A minibinder on a bacterial DsbA family protein

Let us begin with the surface that the binder covered: a mostly helical patch, edged by loops, on a DsbA family protein from a Gemmatimonadota bacterium. Every structure and outcome that follows was computed, with each design judged at its predicted interface, and nothing was measured.

The target sequence: MTPPTLVLPHGVLDPERRLRVPVEAADRFRPTSGVVTLVAYADFECPDCQAFHGVFGALSEELRERVRFVHRHFPLVSSRPRAMQSALAVEAAGAQGAFWPMYDRLLEMDPRRGPGELDRVAAELGLDVERLHRDVRERTHAERIWRDMRGGRASGVTGTPGLFLEGASYRPVLREDALEADLRAALDAVGG

The starting binder, 64 residues long: MLTKKEKRRFYKLLDKYVLKLQNPKAPFTKSDYKEFSRLFKKKYGVSLDKIKSKKKFYNVIMDN

This is the structural model for those sequences.
């Protein structure tokens, strides 16, 4: 639970915009040991989501191990046709035990690469590529993705990444030093 | 309320329909429309043909 007066050095918390869907065991999150929870409603094809991934990933391992990072799908289907395919692909990889490896690769891919790059990545991860294609084509995991999207909309997400830090809508200054300072302030506030 | 099989079919058709809204030349057959309309009404209680804009359509599927 976010303290009533959490003040961040750089980013903006909006106490009037709270996460409306509590984090559940079925969510995609890492690590399980995190003390502060950061929820991201995200679109793999969104440049700002790719940028956030890069900045967050550059933080020290010590800090990242103390932040429970939760991914929820929010593909901007009305403006990015490939966004749903990417969300379906990462869930298909997850069904084969490789959610987070595929998650990282999708956000690090050159966004202008063709669909053959996804196949190469899936093969490098040791996945059954034919099964992955079938799951994407058949939209095997679409219900979960649409459920995440509805939860994000209910929480006030209108663009990506839609971030919530300890339940409050969070707009970071997207620099390593600024994000680090904000997350450490949140850790201090919860006693972690 | 949709059965588990109906939910899976609904979300497949929903995704195809959303692609059709973005690109009017995307395939969405008369059979697809008939089946999607039936499932849509069963799920939301309103007829698809009463949804007059993309914005209203997205509001229905995202807010319910």

On the target, Trp146 lay among charged side chains, including Glu138, Arg139, Glu143, Arg150 and Arg153, with Val77 and Ser78 on a nearby loop. The binder met this surface mainly with its first and third helices. Each mutant was built on, and compared with, the best design up to that point, which we will call the reference. Mutations always refer to the binder.

Mutant 1. Gln22Val, on this prediction, made binding stronger. In the binder's first helix, Gln22 had hydrogen-bonded to the backbone of target Val77 and rested against Ser78. Valine gave up the hydrogen bond and kept the Ser78 contact. Perhaps a compact side chain settled against this loop more easily than a long, flexible one. This mutant became the reference.

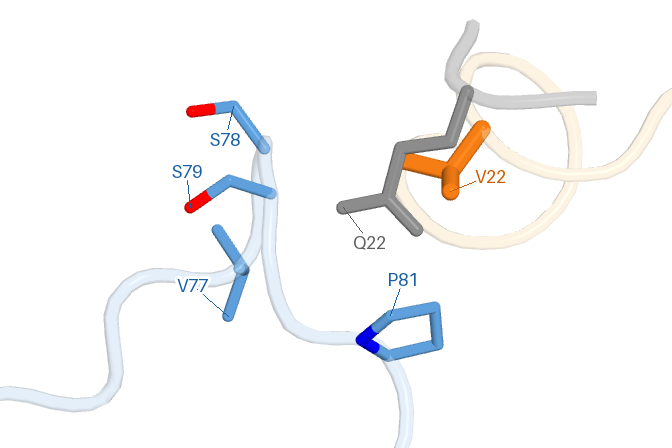
Gln22Val beside target Val77, Ser78 and Pro81, with the old side chain in gray, the new one in orange and the target's residues in blue. Only one of the repeated predictions is pictured each time, with dashes for its possible hydrogen bonds; the text follows the consensus of the predictions, so the two can differ.

Mutant 2. For Leu14Phe, the computed result was much weaker binding. Leu14, also in the first helix, had lain against target Trp146. With phenylalanine there, no reliable arrangement of the complex emerged, so we have no new contacts to inspect. The larger, rigid ring may not have fitted where leucine did. Leucine stayed.

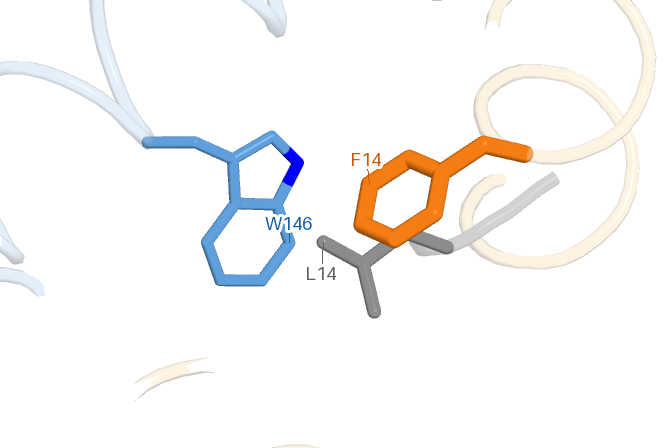
Leu14Phe next to target Trp146.

Mutant 3. Lys16Leu with Met62Leu was predicted to enhance affinity. Position 16, in the first helix, only grazed target Arg139 before and after. In the third helix, Met62 had touched target Phe74, Trp146, Met149 and Arg153, and leucine kept all of these but Phe74. Leucine may have covered this largely nonpolar spot with less flexibility to lose, while removing Lys16 may have eased repulsion from Arg139. We cannot divide the credit, and both mutations were carried forward.

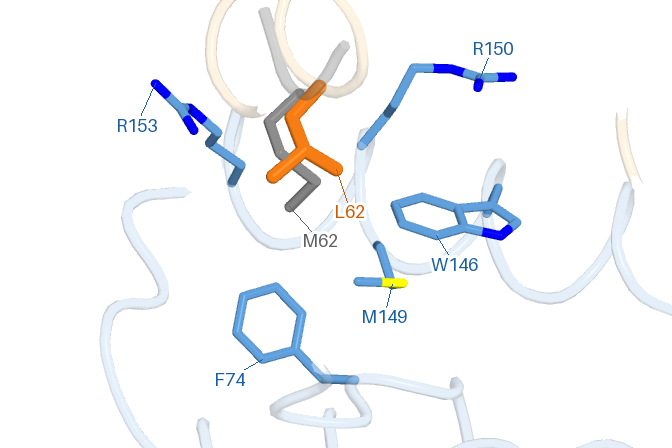
Met62Leu among target Phe74, Trp146, Met149, Arg150 and Arg153.

Mutant 4. With Thr3Asn, Asp15Val, Val22Met and Ile61Val together, the modelled complex weakened. Position 3, in a loop, had no lasting contact with the target either way. In the first helix, Val15 lost the aspartate's salt bridge to target Arg139, though it still touched that residue and reached Met84. Met22 traded target Ser78 for Val77 while staying against Pro81. In the third helix, position 61 remained on Trp146. Losing a polar partner at 15 could have mattered, but no single mutation could be blamed, and none was kept.

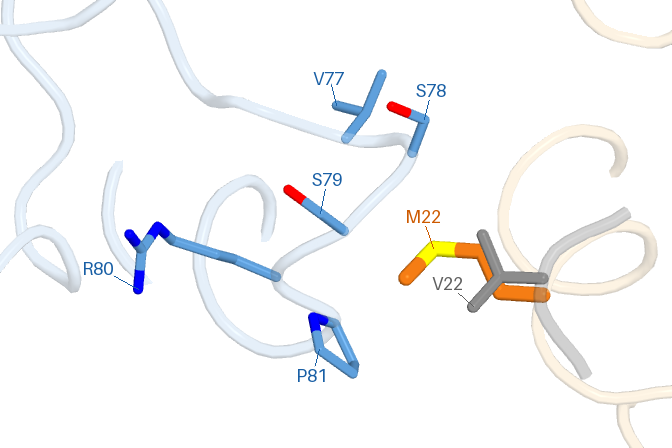
Val22Met along the target stretch from Val77 to Pro81.

Mutant 5. Lys7Arg gave reason to expect stronger binding. In the reference, Lys7 of the first helix formed a salt bridge with target Glu143. Arginine preserved the bridge and also lay against the glutamate. Its broad, flat guanidinium group probably offered more surface for the same positive charge. Arg7 joined the reference.

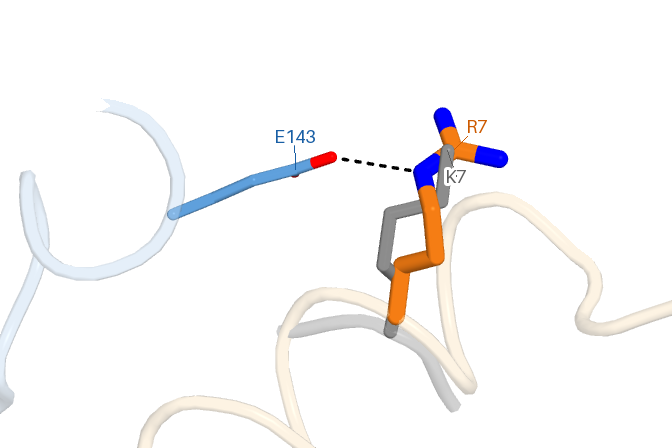
Lys7Arg facing target Glu143.

Mutant 6. After Asn59Ile, predicted binding was worse than that of the reference. Asn59, in the third helix, had hydrogen-bonded to target Arg153. Isoleucine, which has no polar group in its side chain, made no lasting contact, and the binder sat differently on the target. That suggested a polar partner for Arg153 helped to position this helix. The mutation was dropped.

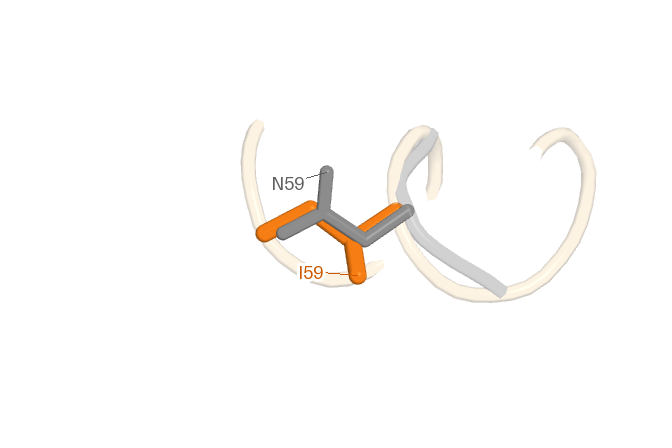
Asn59Ile, with the old binder laid onto the new pose and no target residue close enough to be drawn.

Mutant 7. Leu62Glu, on this prediction, made binding far weaker. Leu62 had nestled against target Trp146, Met149 and Arg153, whereas the glutamate mutant could not be placed with confidence. An acid near an arginine might seem attractive, but the likely cost was burying a charge against tryptophan and methionine. Leucine was retained.

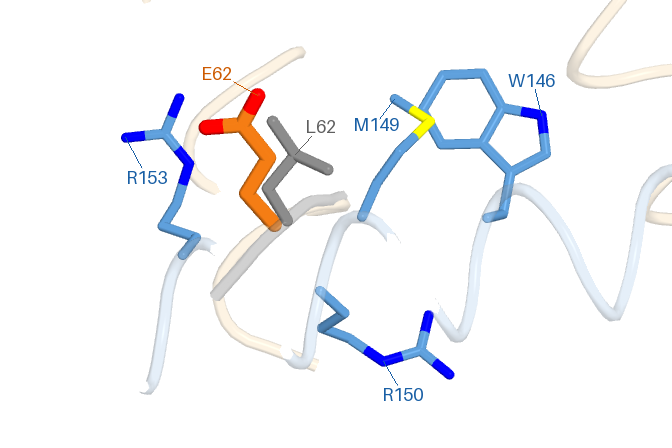
Leu62Glu among target Trp146, Met149, Arg150 and Arg153.

Mutant 8. For Ile61Val, this time alone, the calculation gave tighter binding. Both side chains touched target Trp146, so the contacts did not explain the gain, although valine, one carbon smaller, may have fitted more comfortably. Notice that this same mutation had been part of mutant 4: an unfavorable combination can hide a useful change. Val61 was carried forward.

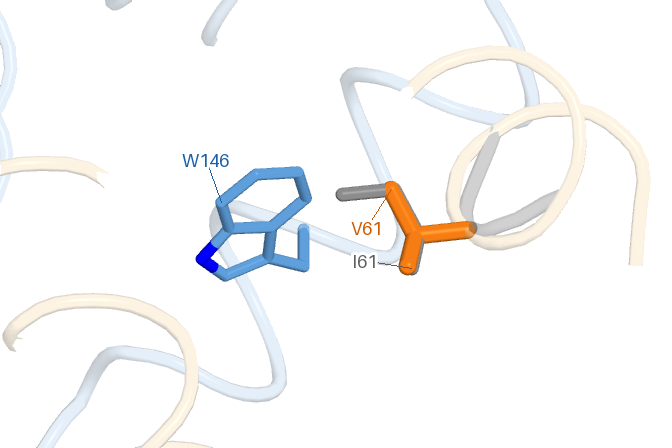
Ile61Val against target Trp146.

Mutant 9. Lys12Tyr, Asp15Thr and Leu19Val, all in the first helix, together came out as affinity-enhancing in the model. Tyr12 lost the lysine's salt bridge to target Glu138 but still lay against Glu138 and Arg139. Thr15 likewise gave up the salt bridge to Arg139 while staying in contact, and it reached Met84 and hydrogen-bonded to Trp146. Val19 lost the leucine's faint contacts with Pro81 and Arg139, and binder Tyr58 shifted from target Ser78 to Val77. Threonine resembles the valine tried at 15 earlier but carries a hydroxyl, which offers one plausible, unisolated explanation. All three mutations entered the reference.

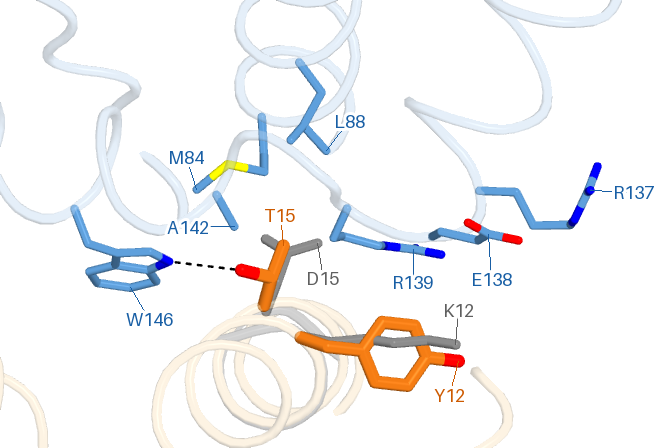
Asp15Thr and Lys12Tyr near target Met84, Glu138, Arg139 and Trp146.

Mutant 10. With Asn59Asp, the modelled complex held about as well as before. The hydrogen bond to target Arg153 became a salt bridge. Binder Asp63 already paired with that arginine, so another negative charge may have added little. Taken with the isoleucine result, this suggested that position 59 needed a polar group, whether charged or not. The reference did not change.

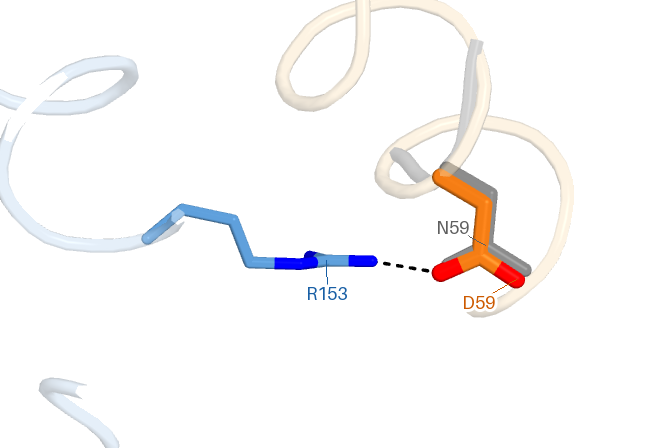
Asn59Asp facing target Arg153.

Mutant 11. Tyr11Arg, Leu14Ile and Thr15Tyr together led us to expect much weaker binding. In the first helix, Tyr11 had lain across target Ala142, Glu143 and Trp146 and hydrogen-bonded to Arg150. Leu14 had touched Trp146, and Thr15 had hydrogen-bonded to it. The mutant yielded no trustworthy complex. A positive charge near Arg150, altered branching at 14 or a bulky ring at 15 could each have been responsible. All were discarded.

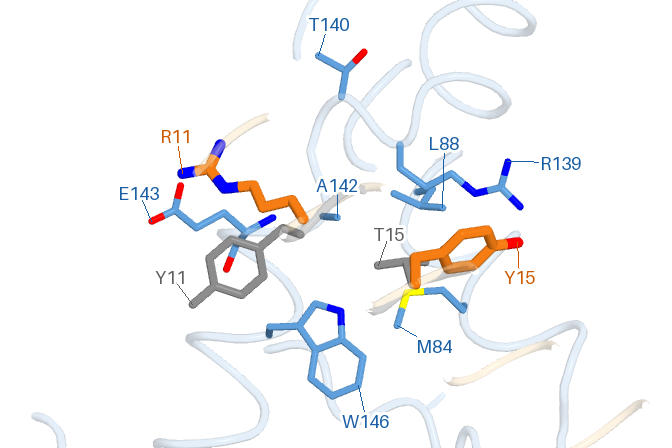
Tyr11Arg and Thr15Tyr near target Met84, Arg139, Ala142, Glu143 and Trp146, with the mutant laid onto the earlier design's pose.

Mutant 12. After Leu16Gln and Asp63Ser, predicted binding was on par with the reference. Gln16 formed a hydrogen bond with target Arg139, which leucine had only brushed. At the end of the third helix, Ser63 lost the aspartate's salt bridge and scarcely reached target Arg153. The gain and loss may have cancelled, or both may have been minor. Neither mutation was adopted.

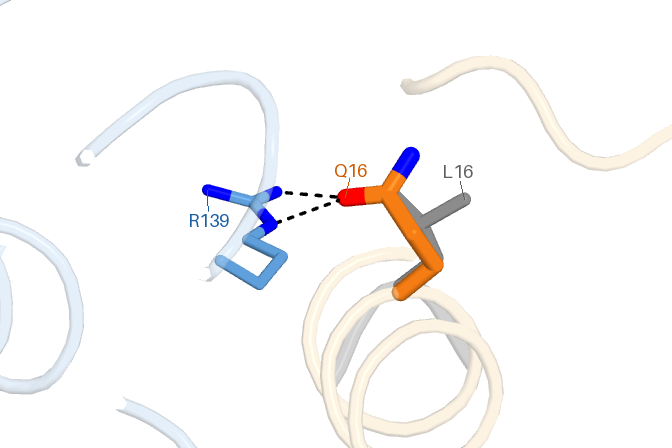
Leu16Gln beside target Arg139.

Mutant 13. Thr15Ala, Tyr58Lys and Asp63Ser, on this prediction, made binding far weaker. No dependable placement of the binder was found. Alanine removed the hydroxyl that had bonded to target Trp146, lysine replaced a third-helix ring that had rested on Val77, and serine removed a charged partner of Arg153. Since Asp63Ser had been tolerated in mutant 12, suspicion fell more on positions 15 and 58, without separating them. The reference stood.

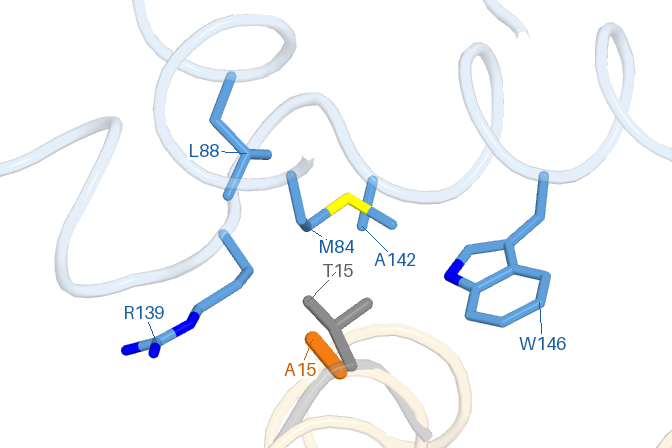
Thr15Ala near target Met84, Arg139 and Trp146, with the mutant laid onto the earlier design's pose.

Mutant 14. For Val18Ala, Val19Ala, Asp49Ser and Asn59Asp together, the computed result was tighter binding. In the first helix, Ala18 stayed on target Trp146 but lost the valine's contact with Val77. Position 19 and loop position 49 had no lasting target contacts before or after. Asp59 again formed a salt bridge with Arg153, a change that had made little difference alone. Meanwhile, binder Tyr58 gained contact with Trp146. The smaller residue at 18 may have made room for it, and alanine also favors helices, but neither idea was tested separately. All four mutations were kept.

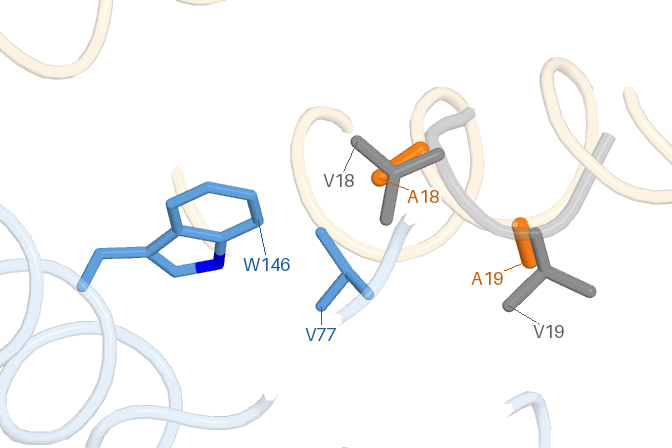
Val18Ala and Val19Ala near target Val77 and Trp146.

Mutant 15. Ala18Tyr with Leu62Val was predicted to reduce affinity. Tyr18 touched target Val77 as well as Trp146, and binder Val22 also reached Val77. Val62 kept Trp146 and Arg153 but exchanged Met149 for Arg150. Binder Tyr58 left Val77 and Trp146 for Met149. The large ring at 18 may have displaced Tyr58, or the shorter side chain at 62 may have filled its site less well. Neither mutation was retained.

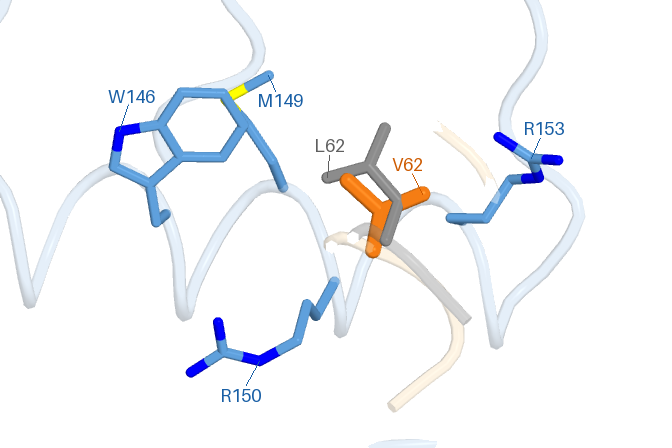
Leu62Val among target Trp146, Met149, Arg150 and Arg153.

That left mutant 14 as the best design overall, with a confidently modelled interface and predicted binding far better than that of the starting binder.

The final sequence: MLTKKERRRFYYLLTLYAAKLVNPKAPFTKSDYKEFSRLFKKKYGVSLSKIKSKKKFYDVVLDN

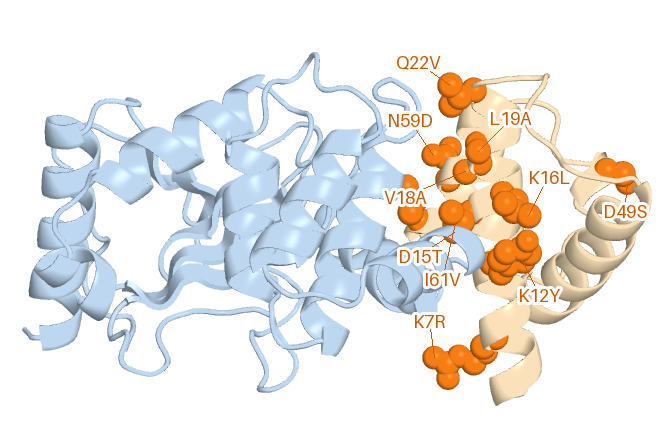
The whole final complex, with the target in pale blue, the binder in pale orange and the side chains that differ from the start as orange spheres.

So what does this target want from a binder? Above all, the predictions favor a close-fitting, largely nonpolar cover for target Trp146, supplied here by binder Tyr11, Leu14, Ala18, Tyr58, Val61 and Leu62. Size appeared to matter, with leucine preferred to phenylalanine at 14 and valine to isoleucine at 61. Evidence from combined mutations, which is less certain, points to a small residue at 18, leucine at 62, tyrosines at 11 and 58, and a threonine at 15 that can hydrogen-bond to the tryptophan.

Around that center, the predictions favor arginine at binder position 7 for target Glu143, a compact valine at 22 against Ser78, and asparagine or aspartate at 59 for Arg153. Binder Tyr12 covered target Glu138 and Arg139, and binder Asp63 paired with Arg153, though neither was shown to be essential. The predictions argue against added bulk at 14, an acid at 62 and a nonpolar side chain at 59. They also caution against judging a design by its salt bridges and hydrogen bonds alone, since at this site some could be given up while predicted binding improved.